# A minibinder against an HTH iclR-type domain-containing protein

A tyrosine sits midway along a helical stretch of the target, in a row of methionine, valine and leucine side chains. The target is an HTH iclR-type domain-containing protein from a Gammaproteobacteria bacterium, and the binder is a helical minibinder of 73 residues.

Target sequence: MTTTRRKRPALSGTKFDTNGVRKATIAMLSSAYRSGRFRTLADILIAMEVIDADLDGQPHSMRSLSESLDIPYTSVSRIVFGLTAEGGEGPGILTLNSHDEDRRRKVIGVDPAAYKLFGKGPHQAAEKAMVEYYGQSVKSLKAKNGSRR

Starting binder sequence: SELLEDISSINLDDFDLDELEEFLDIVQGIYAAKVQFSMPGVDEGEEEESELTKKTLERNIEEIRRKIEEVEA

The two are predicted to dock like this:
């Protein structure tokens, strides 16, 4: 199976404005919270960490996820299951798959629809907040430019 | 959109080098936000408007860079 890897355009060495990053972070967390899919910060962190690991081609087990986030194993297990279609009350975000070499081990994957859901929610909210912040910076530059002769 | 209009309304001839570099940083930040917060797999029959916006920003970046080169020459 061949996977097309998209290379992101990079602005190498460029730092984001700290204010813009903060506003984007608040917007992302607010969007995730308001979605009703996550009860706690731990829920959001687990979902984001699993998605990040899936994108990197290194999916988590329950143990590695627990260790990565320093969240107790039993809490991780409960939260992950609650985010699956089987264990939750809504469309699944995460999946649980058996490990090839040890069926008791679970490999945590991402439900196919989750990438679109996260793109339309938390990530879009973060983008909008940062774009709005920079838009105000453009207006500030215009005002400063207009006060010259 | 209002943002793109604001960017286009700025006369680059009115800016000194420091202002041009600040403006470049801002427009690059907007571009990076639109590229880097996109989730993979949210494409195909997607928003042509978003792609047009990205291309417009790329052109704006190129124009500012060209102006900086003029000022430094």

That tyrosine is the target's Tyr134. The binder's second helix runs past it, covering the target from His123 to Leu141, while its first helix meets the target's Val138, Lys139 and Lys142. Every structure here, like every gain, loss or tie, is a computational estimate and not a measurement. Each design adds binder mutations to the running best.

## The hydrophobic stripe and its margins

The I30E and V35D variant, set against the starting design, is a far weaker predicted binder. The binder's Ile30 originally rests on the target's Val131 and Tyr134, while its Val35 has no lasting contact. The variant cannot be placed reliably. Burying a carboxylate against nonpolar side chains is a plausible cause, though the two mutations are not separated.

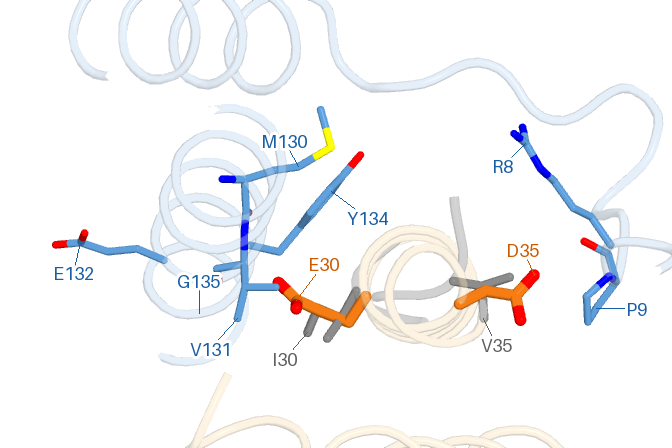
I30E and V35D overlaid on the earlier pose, with old side chains gray, new ones orange and target residues, including Arg8, Val131 and Tyr134, blue. Only one of the repeated predictions is pictured each time, with dashes for its possible hydrogen bonds; the text counts only contacts that most of the models share.

The N11D and Q36N variant is expected to bind on par with the running best, which stays in place. Binder position 11 makes no steady contact with either side chain, and shortening position 36 gives up only a graze of the target's Phe16.

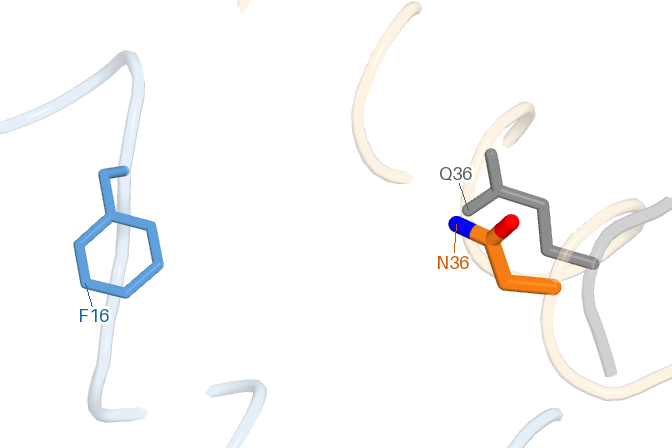
Q36N beside the target's Phe16.

Introduce I10A and F23N and what you get is a steep decline in predicted binding. Beforehand, the binder's Ile10 leans on the target's Lys142 and its Phe23 on the target's Leu141. Afterwards no dependable pose emerges. Both mutations strip away hydrophobic bulk, which may support the binder's fold as well as the interface.

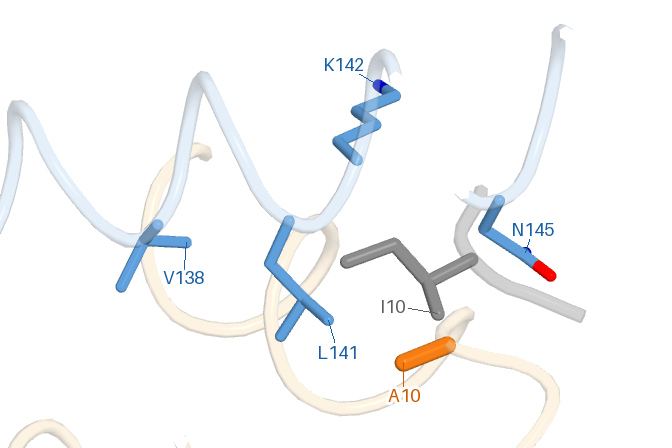
I10A near the target's Val138, Leu141, Lys142 and Asn145.

Together, G29K and A32N appear beneficial to modelled binding, and both are carried forward. The binder's Gly29 and Ala32 only brush the target's Tyr134 and Leu11, respectively. The new lysine lies against the target's Phe16 and Tyr134, and the asparagine also reaches Phe16. Longer side chains seem to fill a gap, with lysine's methylene groups suiting the aromatic rings.

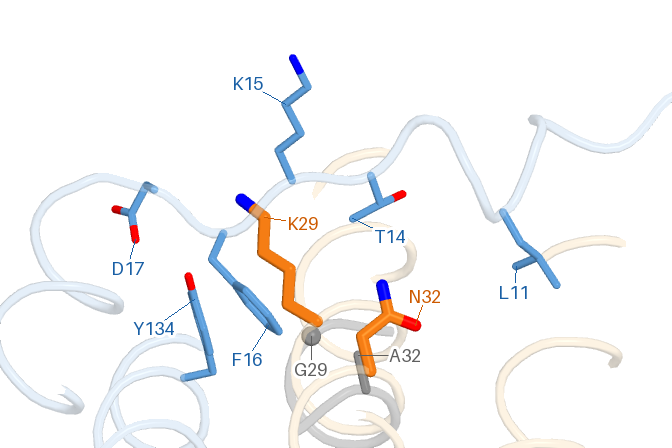
G29K and A32N with the target's Leu11, Phe16 and Tyr134.

## The surface around target Met130 and Val131

Put simply, I30L with A33F is expected to make this binder stick less tightly. The binder's Leu30 keeps the target's Val131 and Tyr134 as partners. Its Ala33 touches the target's Phe16 and Met130, but Phe33 retains only Met130, which the binder's Phe37 loses. The added ring may crowd this spot, outweighing new contacts from the binder's Leu3 and Glu19.

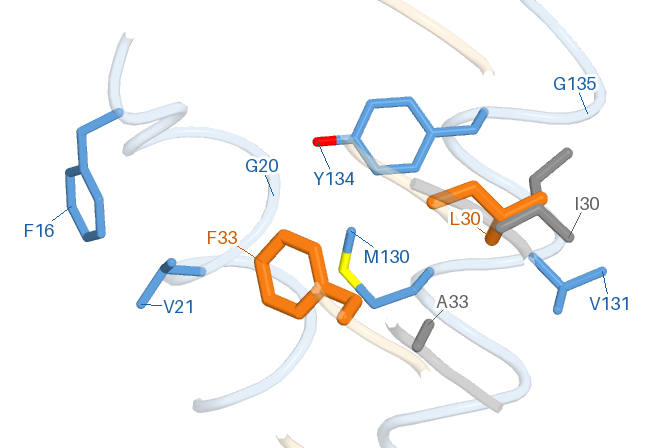
A33F and I30L among the target's Phe16, Met130, Val131 and Tyr134.

The I30A and R65F variant, set against the running best, is computed to be a much weaker binder. It has no trustworthy pose. The binder's Arg65 has no steady target contact to lose, so suspicion falls on alanine being too short to cover the target's Val131 and Tyr134. An effect of R65F on the fold remains possible.

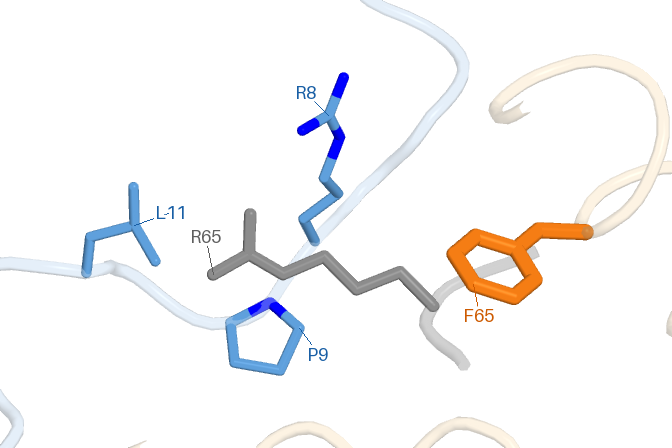
R65F overlaid on the earlier pose, with the target's Arg8, Pro9 and Leu11.

The D6Q and A33L variant is predicted to show far weaker binding than the running best. The binder's Gln6 still touches the target's Lys139 but forfeits aspartate's salt bridges to Lys139 and Lys142. Its Leu33 trades the target's Phe16 for Val131 and Tyr134, keeping Met130, which the binder's Phe37 again loses. Both lost charge pairing and crowding could contribute.

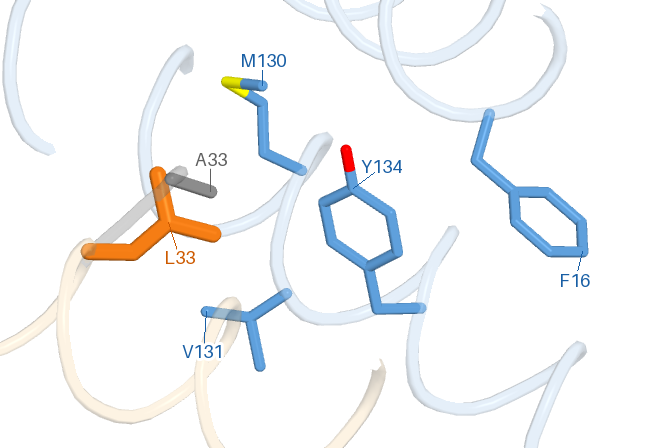
A33L with the target's Phe16, Met130, Val131 and Tyr134.

## The target's N-terminal loop and C-terminal stretch

Introduce I26A and Q28K and the prediction is an improvement in binding, so both join the running best. The binder's Ile26 sits against the target's Tyr134, Ser137 and Leu141, whereas alanine only skims that helix. Its Lys28 reaches the target's Leu11 and Thr14, where glutamine has no steady partner. The binder's Tyr31 also gains the target's Leu11, and its Glu19 gains Leu141. The helix may settle differently, but neither mutation can claim sole credit.

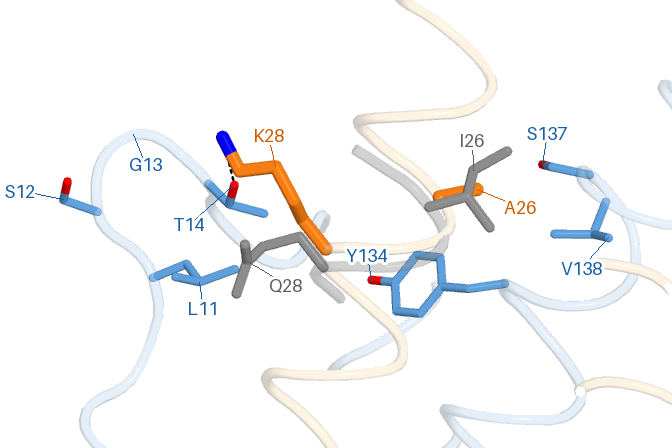
I26A and Q28K with the target's Leu11, Thr14, Tyr134 and Ser137.

The pair D14L and K55D appears severely detrimental to predicted binding. In the running best, the binder's Asp14 hydrogen-bonds to the target's Asn145, and its Lys55 lies against the target's Arg8 despite their like charges. The variant yields no reliable pose. Reversing that charge looks attractive on paper, but any benefit may be swamped by lost contacts or by aspartate's poor fit in a helix.

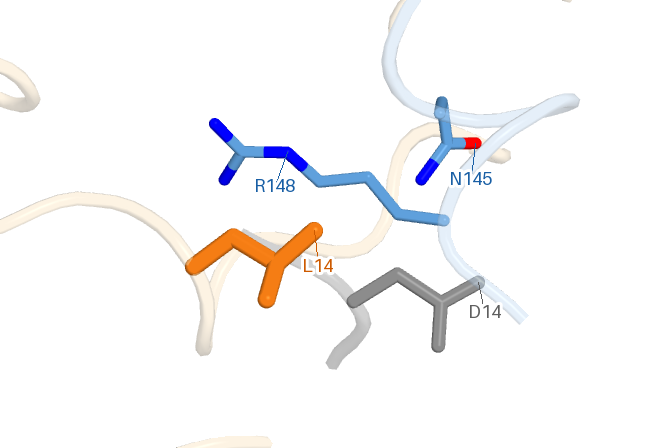
D14L overlaid on the earlier pose, near the target's Asn145 and Arg148.

Put simply, D6W with E22M loosens the binder's predicted grip. Its Trp6 covers the target's Val138 and Lys142 but cannot replace aspartate's salt bridge to that lysine. Its Met22 meets the target's Leu141 just as glutamate does. The distant bridge from binder Asp43 to target Lys116 also goes. Extra hydrophobic surface seems a poor trade for these charge pairs.

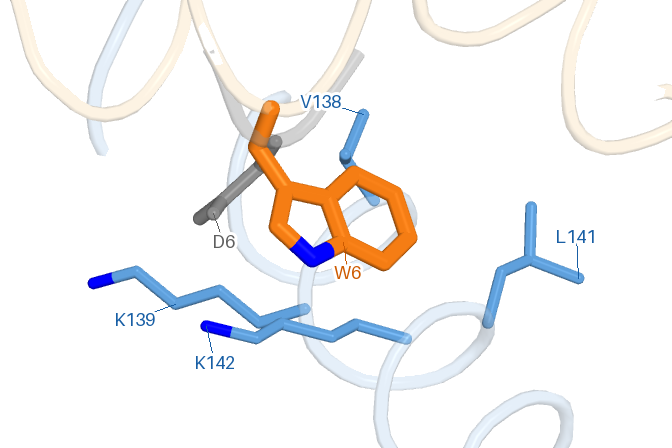
D6W beside the target's Val138, Lys139 and Lys142.

The I7L and A26K variant, set against the running best, is modelled as a far weaker binder. The binder's Ile7 rests on the target's Val138, and its Ala26 lightly touches the target's Tyr134, Ser137 and Val138. With the mutations, no convincing placement is found. A long, charged side chain may fit badly so close to the target helix, although I7L could contribute.

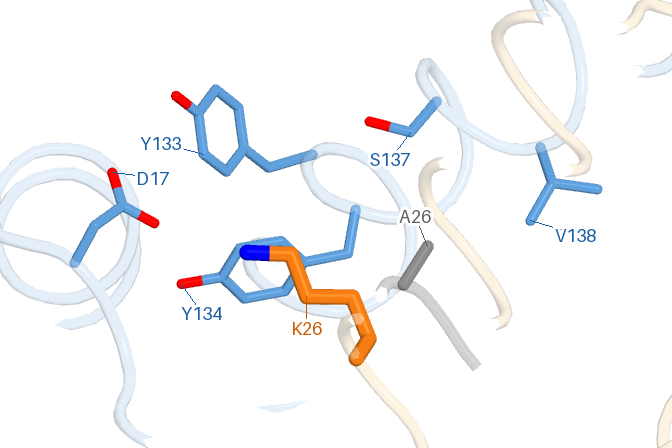
A26K overlaid on the earlier pose, facing the target's Tyr134, Ser137 and Val138.

## Target Glu127 and the polar rim

The F37H and E58Y variant is expected to bind on par with the running best, and it is not kept. The binder's His37 retains the target's Ala126 and Glu127 and gives up Met28 and Met130, but hydrogen-bonds to His123. Binder position 58 swaps a salt bridge with the target's Arg8 for contact with Leu11. The new interactions may offset the losses, which include the salt bridges of the binder's Asp43.

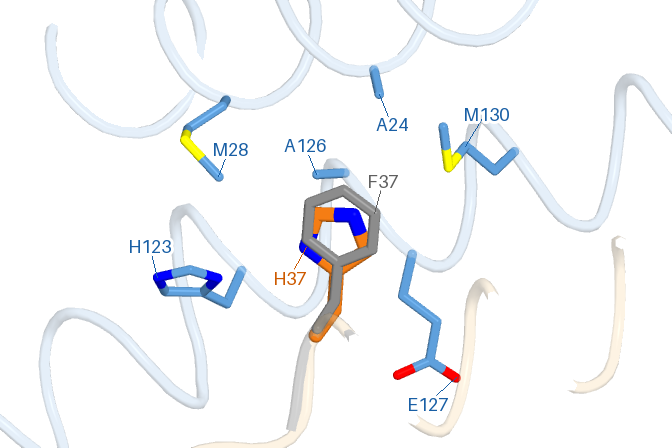
F37H among the target's Met28, His123, Ala126, Glu127 and Met130.

Introduce D14N and K28Q and there is no real shift in computed binding, so the running best stands. Binder position 14 exchanges its contact with the target's Asn145 for a backbone hydrogen bond to Arg148. Restoring the binder's Gln28 releases the target's Leu11 and Thr14, and neighboring contacts with that loop fade. Lys28 therefore looks dispensable, unless D14N compensates.

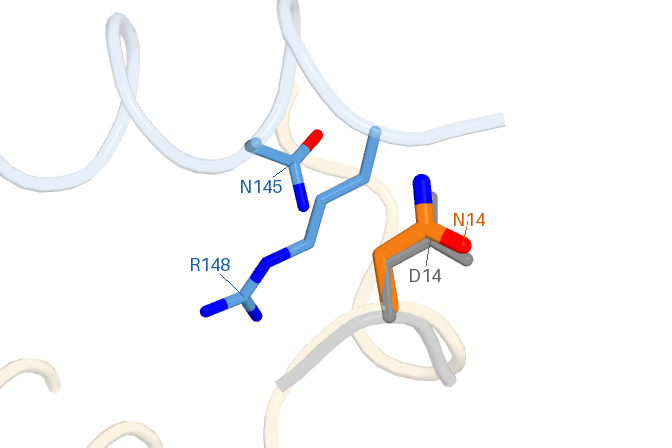
D14N with the target's Asn145 and Arg148.

Combined, S9Y and K34H appear detrimental to modelled binding. The binder's Tyr9 loses serine's hydrogen bond to the target's Lys142. Its His34 hydrogen-bonds to the target's Glu127, but lacks lysine's salt bridge there and its contact with Val131. A shorter, mostly neutral histidine probably cannot do both jobs, though either mutation may account for the decline.

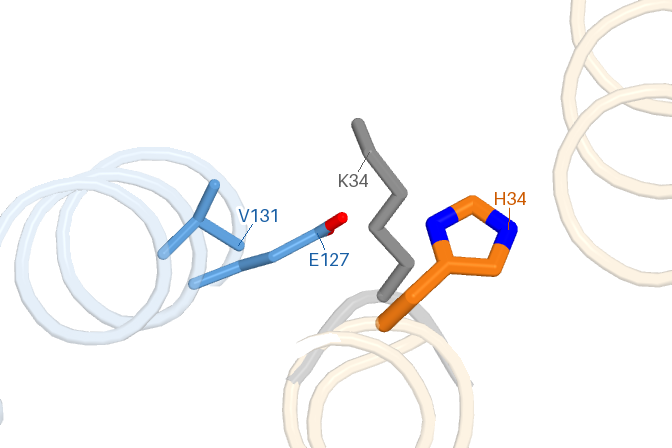
K34H beside the target's Glu127 and Val131.

Put simply, D14N with N32E is predicted to leave the binder sticking much as before, and neither is adopted. Its Asn14 again bonds through the backbone to the target's Arg148. Its Glu32 keeps the target's Phe16 and adds Thr14, while losing Ala10 and Leu11, including a hydrogen bond to the Leu11 backbone. That bond seems inessential.

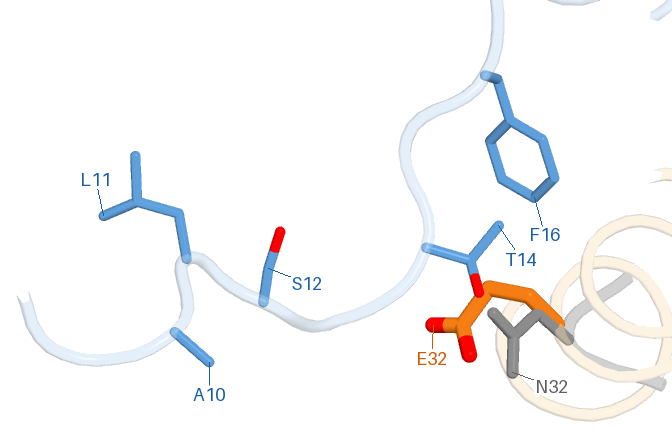
N32E with the target's Ala10, Leu11, Thr14 and Phe16.

The E46L and E51I variant is predicted to be a roughly equivalent binder, leaving the running best unchanged. These glutamates on the binder's third helix pair with the target's Lys120 and Arg8, respectively. The leucine merely grazes the target's Gln124, and the isoleucine finds no steady partner. Such salt bridges may be worth little because water competes for the charges.

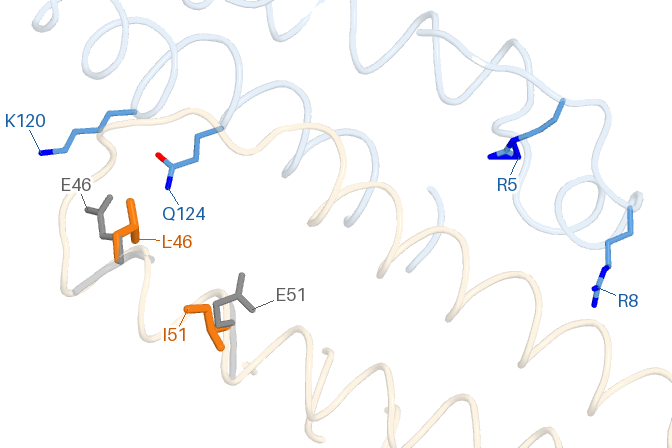
E46L and E51I near the target's Arg8, Lys120 and Gln124.

## Aromatic contacts and the binder's first loop

The N11D and K29A variant is expected to show weaker binding than the running best. The binder's Ala29 keeps the target's Tyr134 but no longer reaches Phe16, which the binder's Ala33 also loses. Binder position 11 drops a backbone hydrogen bond to the target's Asn145. Since N11D is tolerated in an earlier design, K29A is the likelier cause, though that design had no such bond to lose.

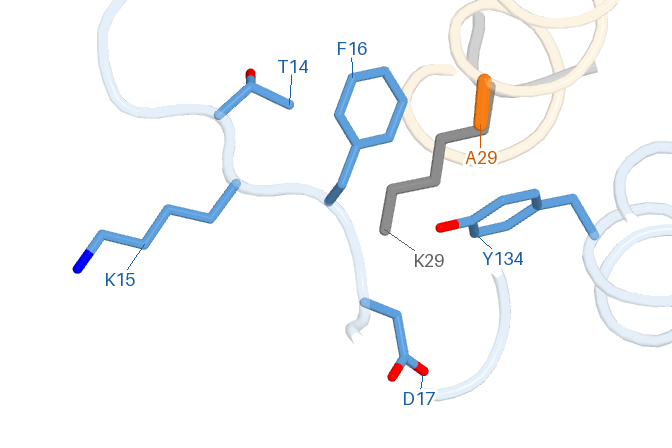
K29A with the target's Phe16, Asp17 and Tyr134.

Introduce N11Y and F37H and what you get is a sharp fall in expected binding. Beforehand, the binder's Asn11 bonds to the target's Asn145, and its Phe37 nestles among the target's Met28, Ala126, Glu127 and Met130. The variant has no credible pose to explain the fall. F37H is tolerated alongside E58Y, which points tentatively to the bulky loop tyrosine or to the combination.

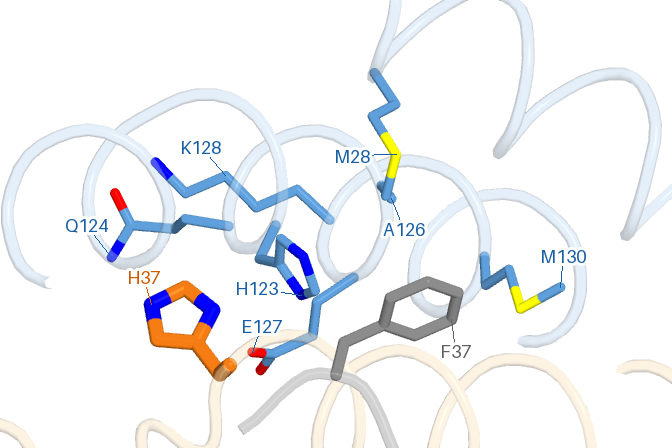
F37H overlaid on the earlier pose, among the target's Met28, His123, Glu127 and Met130.

## The whole interface

The best design overall carries I26A, Q28K, G29K and A32N, all on the second helix. It is predicted to bind far better than the starting design, and its interface is modelled with confidence.

Final binder sequence: SELLEDISSINLDDFDLDELEEFLDAVKKIYNAKVQFSMPGVDEGEEEESELTKKTLERNIEEIRRKIEEVEA

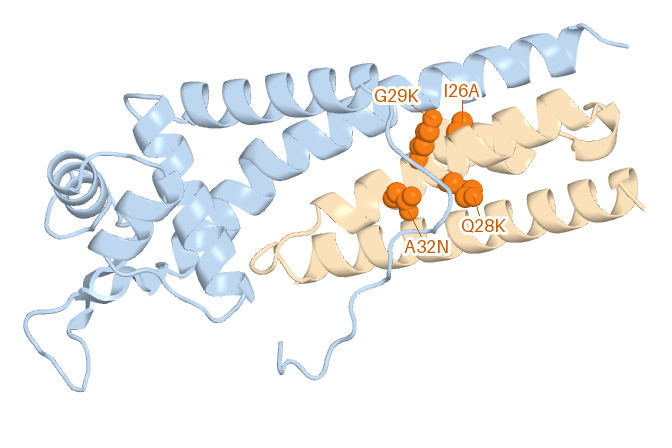
The final complex, with the target pale blue, the binder pale orange and side chains that differ from the start as orange spheres.

The predictions favor a binder that covers the target's hydrophobic stripe from Met130 to Leu141 while reaching across to its Leu11 and Phe16. Because the mutations come in pairs, preferences at single positions are inferences. On the binder, they point to substantial hydrophobic side chains at 10, 23 and 30, small ones at 26 and 33, and a long one at 29 to span the target's Phe16 and Tyr134. Asparagine or glutamate serves at binder position 32, and phenylalanine is the safer ring at 37.

The charge pairs that seem worth keeping flank the stripe: binder Asp6 with target Lys142, and binder Lys34 with target Glu127. Those from the third helix look more negotiable. The predictions favor avoiding charge or truncation at binder position 30, bulk at 33, lysine at 26, and large hydrophobic replacements at loop positions 11 and 14.